Nanobody design against a Brevibacillus response regulator

The target was a response regulator from Brevibacillus, possibly a single domain of it: MVKAILIDDERLALLHLKNMLEQVNLDVEVIGTFTDPLAAMHAVIEQKPDVVFADIYMPGIDGLEMGRQLKATAPEIEIVFVTGDERFVMDAFELQAFDYMMKPLGLGRLQKTMARLKKKAGPGEPNDSTATNSDCKSIHRAL

The starting nanobody, numbered sequentially along the chain, was: EVQLVESGGGLVQAGGSLRLSCVASGIISSNSWMAWYRQPPGNERDWVATIIKSATGYADSVKGRFTVSRDNAKNTLYLQMNSLEPEDTATYYCWDYNRKIWGQGTLVTVSS

Predicted structure:
Amino acid sequence: MVKAILIDDERLALLHLKNMLEQVNLDVEVIGTFTDPLAAMHAVIEQKPDVVFADIYMPGIDGLEMGRQLKATAPEIEIVFVTGDERFVMDAFELQAFDYMMKPLGLGRLQKTMARLKKKAGPGEPNDSTATNSDCKSIHRAL
Amino acid sequence: EVQLVESGGGLVQAGGSLRLSCVASGIISSNSWMAWYRQPPGNERDWVATIIKSATGYADSVKGRFTVSRDNAKNTLYLQMNSLEPEDTATYYCWDYNRKIWGQGTLVTVSS
Repeated sequence: MVKAILIDDERLALLHLKNMLEQVNLDVEVIGTFTDPLAAMHAVIEQKPDVVFADIYMPGIDGLEMGRQLKATAPEIEIVFVTGDERFVMDAFELQAFDYMMKPLGLGRLQKTMARLKKKAGPGEPNDSTATNSDCKSIHRAL
Repeated sequence: EVQLVESGGGLVQAGGSLRLSCVASGIISSNSWMAWYRQPPGNERDWVATIIKSATGYADSVKGRFTVSRDNAKNTLYLQMNSLEPEDTATYYCWDYNRKIWGQGTLVTVSS
């Protein structure tokens, strides 16, 4: 079961992403949704999800700075950016984000990201899997 | 090695105010991810407030009553506590997320 925390200052965006994750299924559990990035960062450190889905544009602290702080403090937690702005793909790559996805988010694109997360979470599986079929604009090569 | 030292705790009546300080013995980056926690008697440590650069965040139980701030020139983190309630009684600790160090704590007692 992949445990996820969702962070976006827009409540409707959180609801939409949560609904899409539930449709993709299968072994994902959304353990929290946050519109306040600093409250979210506390929850991430305390609850230790497998993945954080975060928008980049948020008031106070932007998602890239949040990602840098989380990677410095708890590097085992994977970060996926979900944003409407493609300008930050290289910044996300440099901080070793797991993925970078453009809004509006498609179910197929999300399914591929979740399949990669499940393989990484499986401790006994060989590393020679062929499940790395990347759609365009994906940053999963950052691994 | 950096050490964190809290001060400013004491006995205060409900409705009163206190200002806590957390002084670092070494240089702390202005970008450091710092927080206040509190431990009520006989309970676990609870998150109170966080600061990164100038961005701040608060637990719901203290939002609107407490304000966290930082004076980088003095390597000092502050917690201004207003409209104190007996439920705010706790030992208050500062925490550095980046260095993973706690202060020794300062006791706040709010009497009814």

Every structure and every verdict on binding here came from prediction, and none from measurement.

Candidate 1. The starting nanobody served as the template, the design to be modified and compared against. Two substitutions were made: lysine 53 to isoleucine in CDR2 and asparagine 98 to leucine in CDR3. Lys53 had rested against the target's Glu65, and Asn98 had hydrogen-bonded to its Gln69. The pair was predicted to be damaging, and no reliable binding arrangement emerged. Hydrocarbon side chains may have been poor partners for these polar target residues, though neither substitution was tested alone.

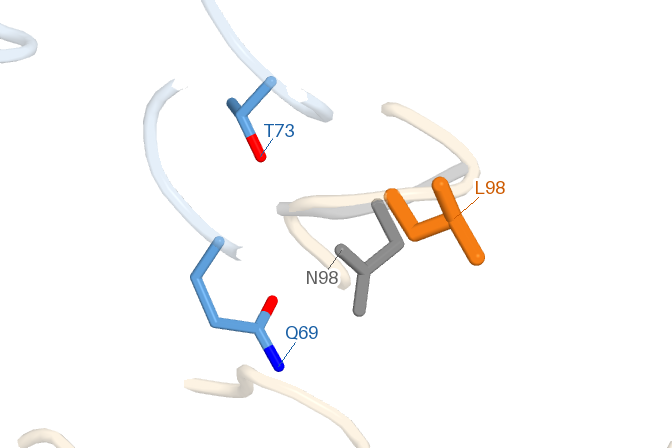
Asparagine 98 to leucine, overlaid on the template's pose near target Gln69 and Thr73, with the old side chain gray, the new one orange and target residues blue. Only one of the repeated predictions is pictured each time, with dashes for its possible hydrogen bonds; the text follows the consensus of the predictions, so the two can differ.

Candidate 2. In CDR2, alanine 55 was changed to serine and glycine 57 to tyrosine. Ala55 had lain against the target's Gly60, while Gly57 had only grazed its Asp36 and Leu38. The prediction was severely damaging, with the nanobody's placement left uncertain. A large aromatic ring might not have fitted where there had been no side chain, but the serine could also have contributed.

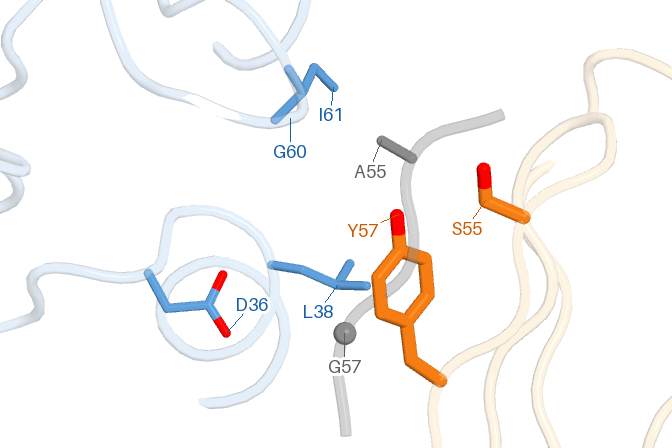
Glycine 57 to tyrosine and alanine 55 to serine, with target Asp36, Leu38, Gly60 and Ile61.

Candidate 3. The substitution was tryptophan 33 to threonine, in CDR1. Trp33 had spread across the target's helical residues Met41, Ile45, Gln69, Leu70 and Thr73. This was predicted to be highly damaging, and the complex could not be modelled with confidence. Threonine was probably far too small to cover the largely nonpolar surface beneath the indole ring.

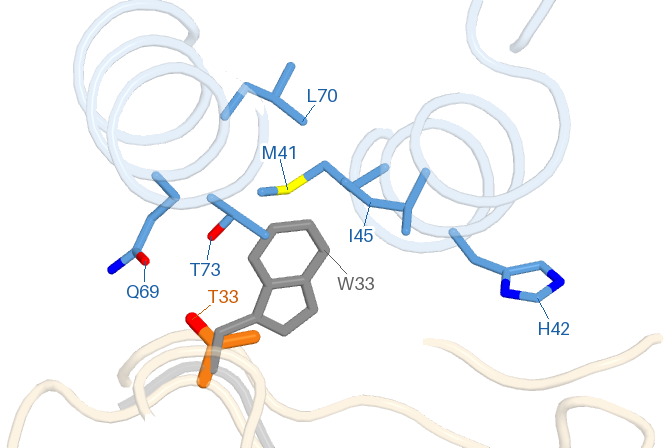
Tryptophan 33 to threonine, overlaid on the template's pose among target Met41, His42, Ile45, Gln69, Leu70 and Thr73.

Candidate 4. Lysine 100 in CDR3, which had hydrogen-bonded to the backbone of the target's Thr73, was changed to leucine. The substitution was predicted to be severely damaging and gave no dependable pose. Leucine has no side-chain donor to offer a backbone carbonyl, so the loop may have lost an anchor.

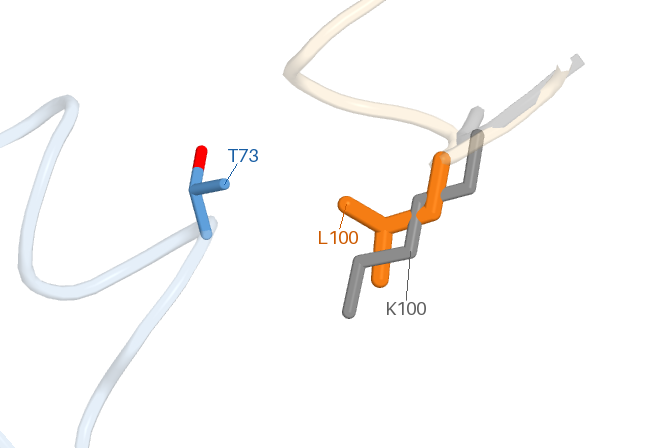
Lysine 100 to leucine, beside target Thr73.

Candidate 5. This candidate combined alanine 55 to glycine with tyrosine 97 to phenylalanine in CDR3. Ala55 had touched the target's Gly60, and Tyr97 its Ile45. Together they were predicted to be damaging, and the docking became uncertain. Each removed a small group, a methyl or a hydroxyl, and glycine may also have loosened CDR2. Their effects could not be separated.

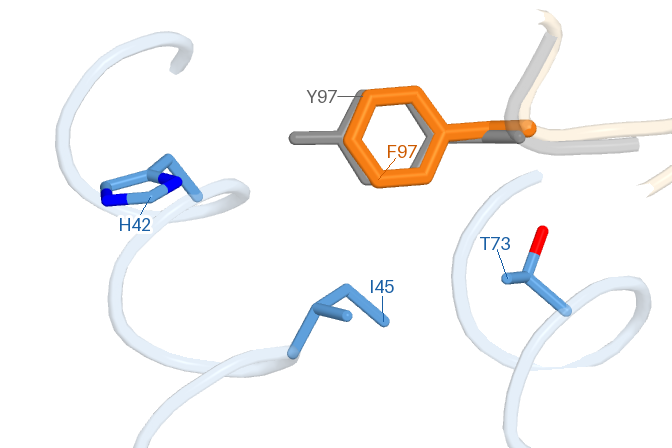
Tyrosine 97 to phenylalanine, overlaid on the template's pose near target His42, Ile45 and Thr73.

Candidate 6. Glycine 57, in faint contact with the target's Asp36 and Leu38, was changed to alanine. The added methyl group was predicted to be damaging. With no trustworthy pose, the contacts offered no explanation. One possibility was that alanine sacrificed glycine's flexibility while giving the nearby aspartate nothing to bond with.

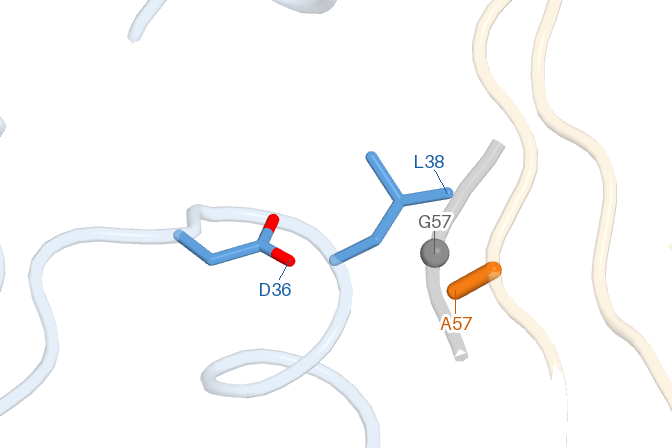
Glycine 57 to alanine, beside target Asp36 and Leu38.

Candidate 7. Two CDR2 substitutions came together: lysine 53 to alanine and glycine 57 to isoleucine. Lys53 had lain on the target's Glu65, and Gly57 had brushed its Asp36 and Leu38. This combination was predicted to be damaging, with no convincing fit to the target. Removing a positive charge near one acid or placing a branched hydrocarbon near the other could each have been responsible.

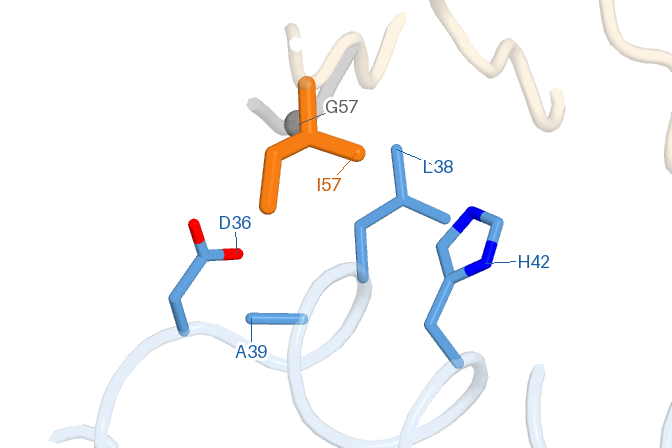
Glycine 57 to isoleucine, with target Asp36, Leu38, Ala39 and His42.

Candidate 8. Lysine 100 to histidine replaced the residue that had bonded to the target's backbone at Thr73. The prediction was damaging, and the binding geometry was unresolved. Histidine can donate a hydrogen bond, but it is shorter, stiffer and usually uncharged. Taken with the leucine result, this suggested that the position relied on lysine's reach or its charged tip.

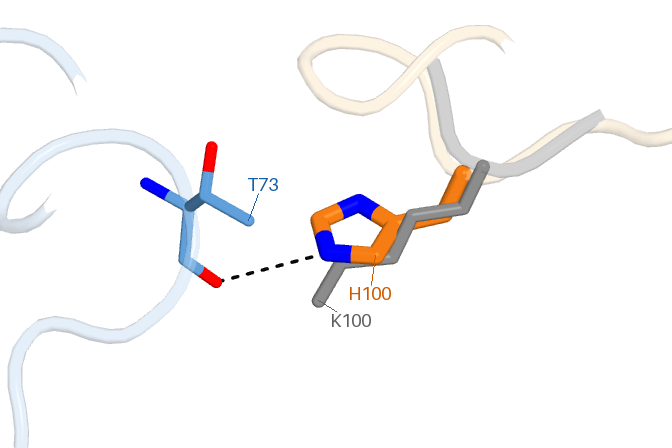
Lysine 100 to histidine, beside target Thr73.

Candidate 9. The substitutions were asparagine 31 to aspartate in CDR1 and isoleucine 52 to alanine in CDR2. Asn31 had formed a backbone hydrogen bond with the target's Gln69, and Ile52 had packed against its Leu38, Met41, Ile61 and Gln69. The pair was predicted to be advantageous and became the template. Both new residues made only light contact, Asp31 with Gln69 and Ala52 with Leu38, Ile61 and Glu65. The nanobody's Trp33, however, left Ile45, Leu70 and Thr73, settled against Leu38 and Ile61, and hydrogen-bonded to Glu65. Trimming residue 52 plausibly opened room for the indole, although the aspartate's share was not isolated.

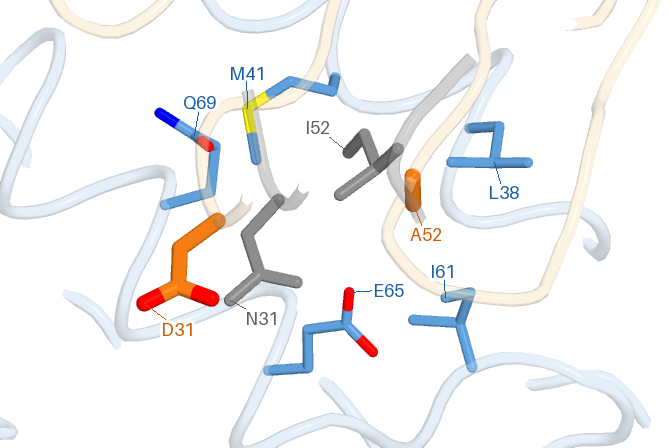
Isoleucine 52 to alanine and asparagine 31 to aspartate, with target Leu38, Met41, Ile61, Glu65 and Gln69.

Candidate 10. On the new template, glycine 57 was changed to leucine. The glycine still barely reached the target's Asp36 and Leu38. Leucine was predicted to be severely damaging, and no credible complex was obtained. A bulky nonpolar group may have crowded this spot and shielded the aspartate from water without supplying a polar partner.

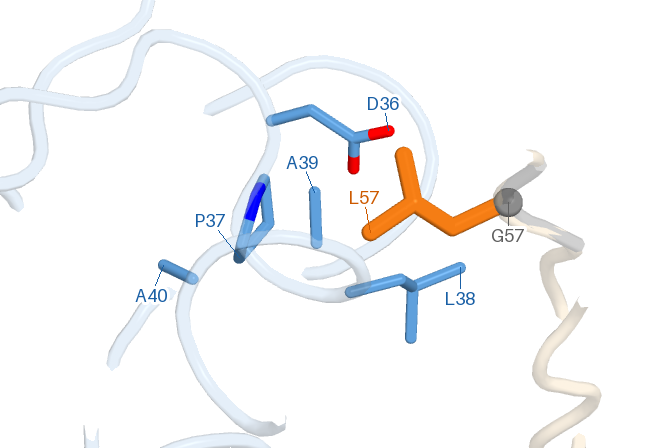
Glycine 57 to leucine, overlaid on the template's pose near target Asp36, Pro37, Leu38, Ala39 and Ala40.

Candidate 11. Glycine 57 to serine altered the same marginal contact with the target's Asp36 and Leu38. This substitution was predicted to be advantageous and was carried forward. Ser57 hydrogen-bonded to Asp36 and packed against Leu38. The nanobody's Ala52 and Ala55 also closed onto Leu38, while its Trp47 lost that contact, and Lys53 exchanged a backbone hydrogen bond with Glu65 for a salt bridge. Serine probably suited the site by being both small and able to donate a hydrogen bond, a combination none of the earlier replacements had offered.

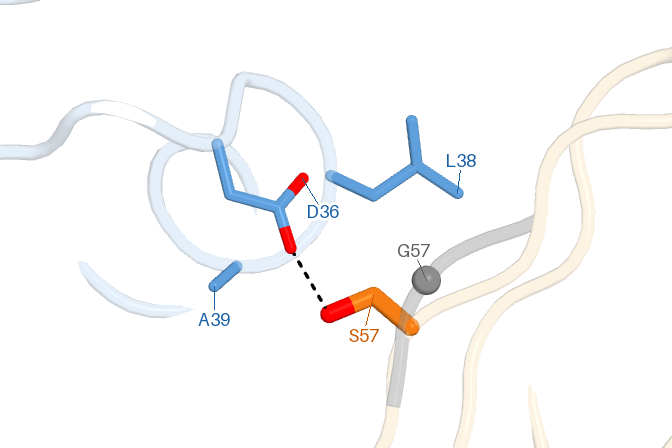
Glycine 57 to serine, with target Asp36, Leu38 and Ala39.

Candidate 12. Serine 57 to aspartate was paired with tyrosine 97 to phenylalanine. Ser57 had bonded to the target's Asp36 and touched its Leu38. In this template, Tyr97 had packed on the target's Met41, Gln69 and Thr73, with a backbone hydrogen bond to Thr73. The pair was predicted to be highly damaging, leaving the pose in doubt. Aspartate would have set one negative charge against another, and phenylalanine lacked the tyrosine hydroxyl. Either or both could have mattered.

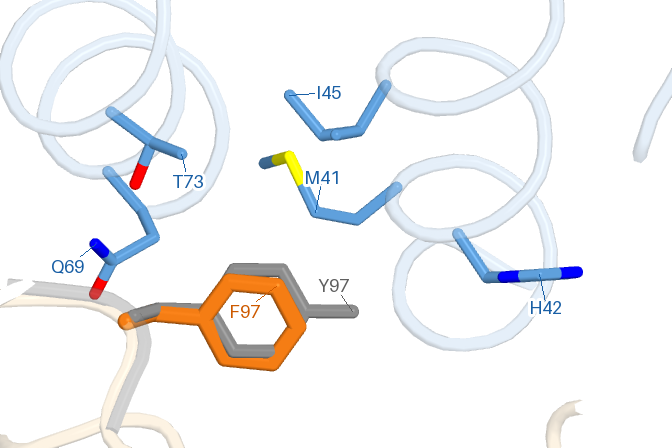
Tyrosine 97 to phenylalanine, overlaid on the template's pose among target Met41, His42, Ile45, Gln69 and Thr73.

Candidate 13. Tryptophan 33 was changed to phenylalanine. By now Trp33 had nestled among the target's Pro37, Leu38, Met41, Ile61, Met66 and Gln69, with a backbone hydrogen bond to Gln69. Although it kept an aromatic ring, the substitution was predicted to be severely damaging, and the nanobody could not be placed reliably. Like threonine, phenylalanine is smaller and lacks the indole NH, so the pocket appeared to need the whole tryptophan.

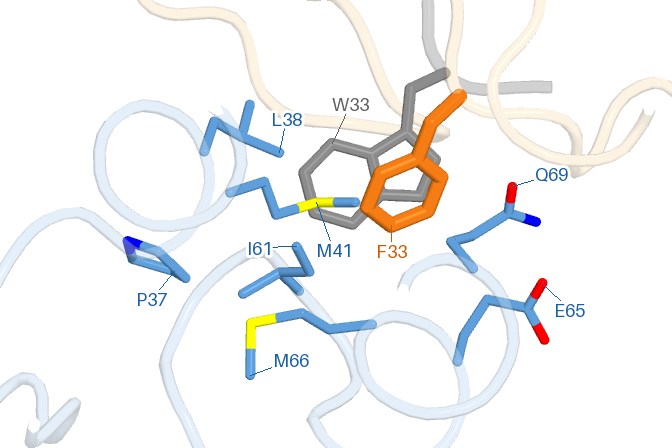
Tryptophan 33 to phenylalanine, among target Pro37, Leu38, Met41, Ile61, Glu65, Met66 and Gln69.

Candidate 14. Neighbouring CDR3 residues were changed, tyrosine 97 to histidine and asparagine 98 to threonine. Tyr97 had covered the target's Met41, Gln69 and Thr73 and bonded to the Thr73 backbone, while Asn98 had hydrogen-bonded to Gln69. The combination was predicted to be very damaging and yielded no well-defined complex. Histidine's smaller, more polar ring may have served poorly in place of tyrosine, but this candidate alone could not apportion the effect.

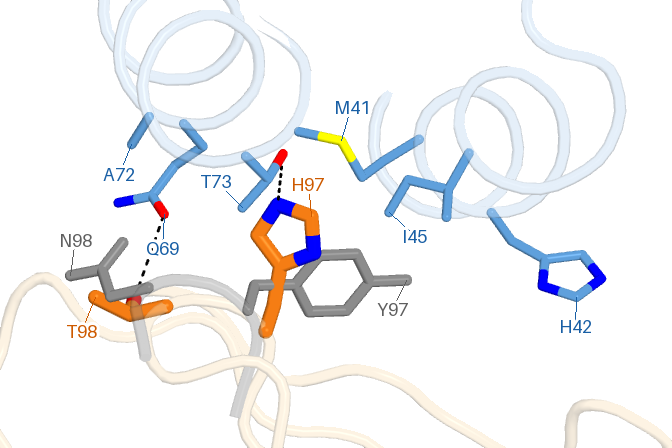
Tyrosine 97 to histidine and asparagine 98 to threonine, with target Met41, His42, Ile45, Gln69, Ala72 and Thr73.

Candidate 15. Tyrosine 97 to tryptophan was tested alone, at the residue that had lain over the target's Met41, Gln69 and Thr73. The larger ring was predicted to be severely damaging, with no secure pose. Since the candidates carrying phenylalanine or histidine here had also lost ground, the site probably called for tyrosine's particular shape and hydroxyl, beyond mere aromatic character.

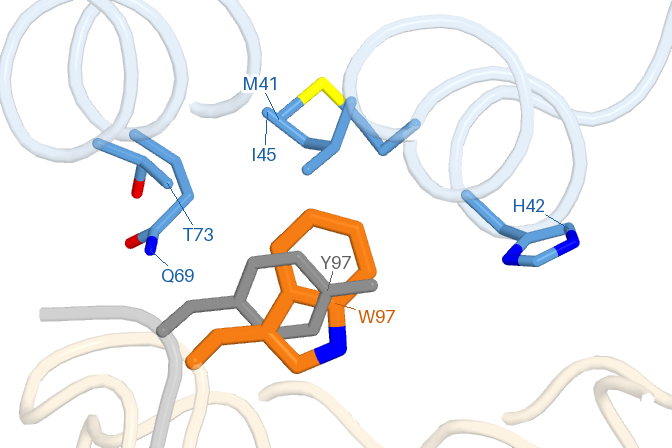
Tyrosine 97 to tryptophan, with target Met41, His42, Ile45, Gln69 and Thr73.

Candidate 16. Tyrosine 58 to phenylalanine in CDR2 accompanied asparagine 98 to threonine. Tyr58 had made no consistent contact with the target, whereas Asn98 had hydrogen-bonded to its Gln69. The pair was predicted to be advantageous and became the template. Thr98 kept the bond to Gln69, and Phe58 likewise stayed off the target, so these contacts did not explain the gain. Threonine was evidently tolerated in this setting, which pointed to histidine as the likelier problem in candidate 14.

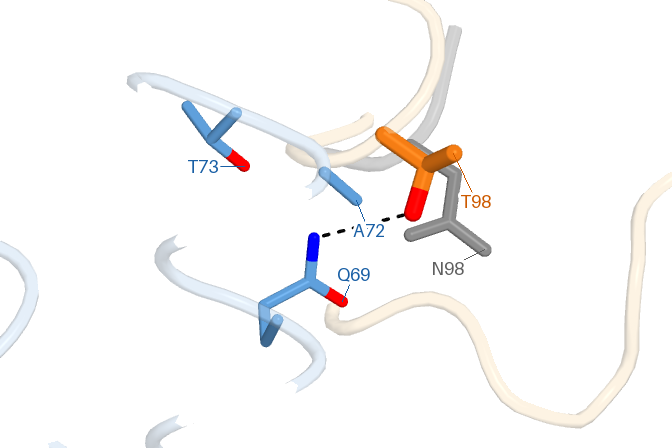
Asparagine 98 to threonine, with target Gln69, Ala72 and Thr73.

Candidate 16 was the best design overall, with a confidently modelled interface and a large predicted advantage over the start. It carried Asp31, Ala52, Ser57, Phe58 and Thr98: EVQLVESGGGLVQAGGSLRLSCVASGIISSDSWMAWYRQPPGNERDWVATIAKSATSFADSVKGRFTVSRDNAKNTLYLQMNSLEPEDTATYYCWDYTRKIWGQGTLVTVSS

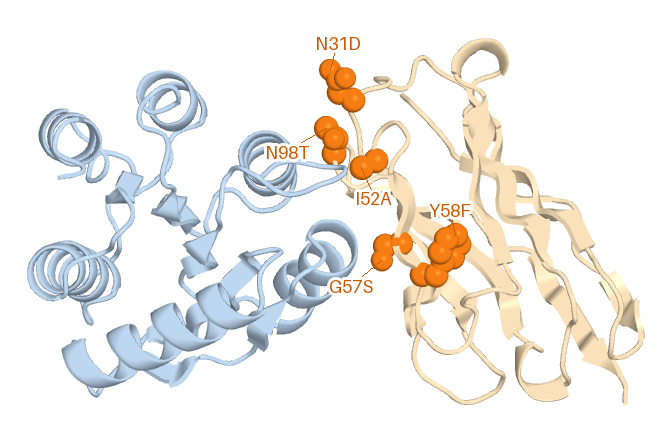
The whole final complex, with the target pale blue, the nanobody pale orange and the side chains that differ from the start as orange spheres.

Against this target, the predictions favored a nonpolar centre ringed by well-matched polar groups. The nanobody's Trp33 formed that centre, packing among the target's Pro37, Leu38, Met41, Ile61 and Met66 and hydrogen-bonding to Glu65 and Gln69. Small alanines at nanobody positions 52 and 55 fitted against the target's Leu38 and Ile61. The framework residues Tyr37, Trp47 and Thr50, never varied, covered the target's His42, Ala39 and Leu38.

Around the rim, the predictions favored a small hydrogen-bond donor, serine, at position 57 for the target's Asp36, and a positive lysine at 53 for its Glu65. In CDR3 they favored tyrosine at 97 over the target's Met41, Ile45 and Gln69, a compact polar residue at 98 for Gln69, and lysine at 100 to reach the Thr73 backbone. They argued against shrinking Trp33, exchanging Tyr97 for another ring, shortening Lys100, or putting a nonpolar side chain at 57. On evidence from paired substitutions only, an acid at 57 and nonpolar residues at 53 or 98 also looked best avoided.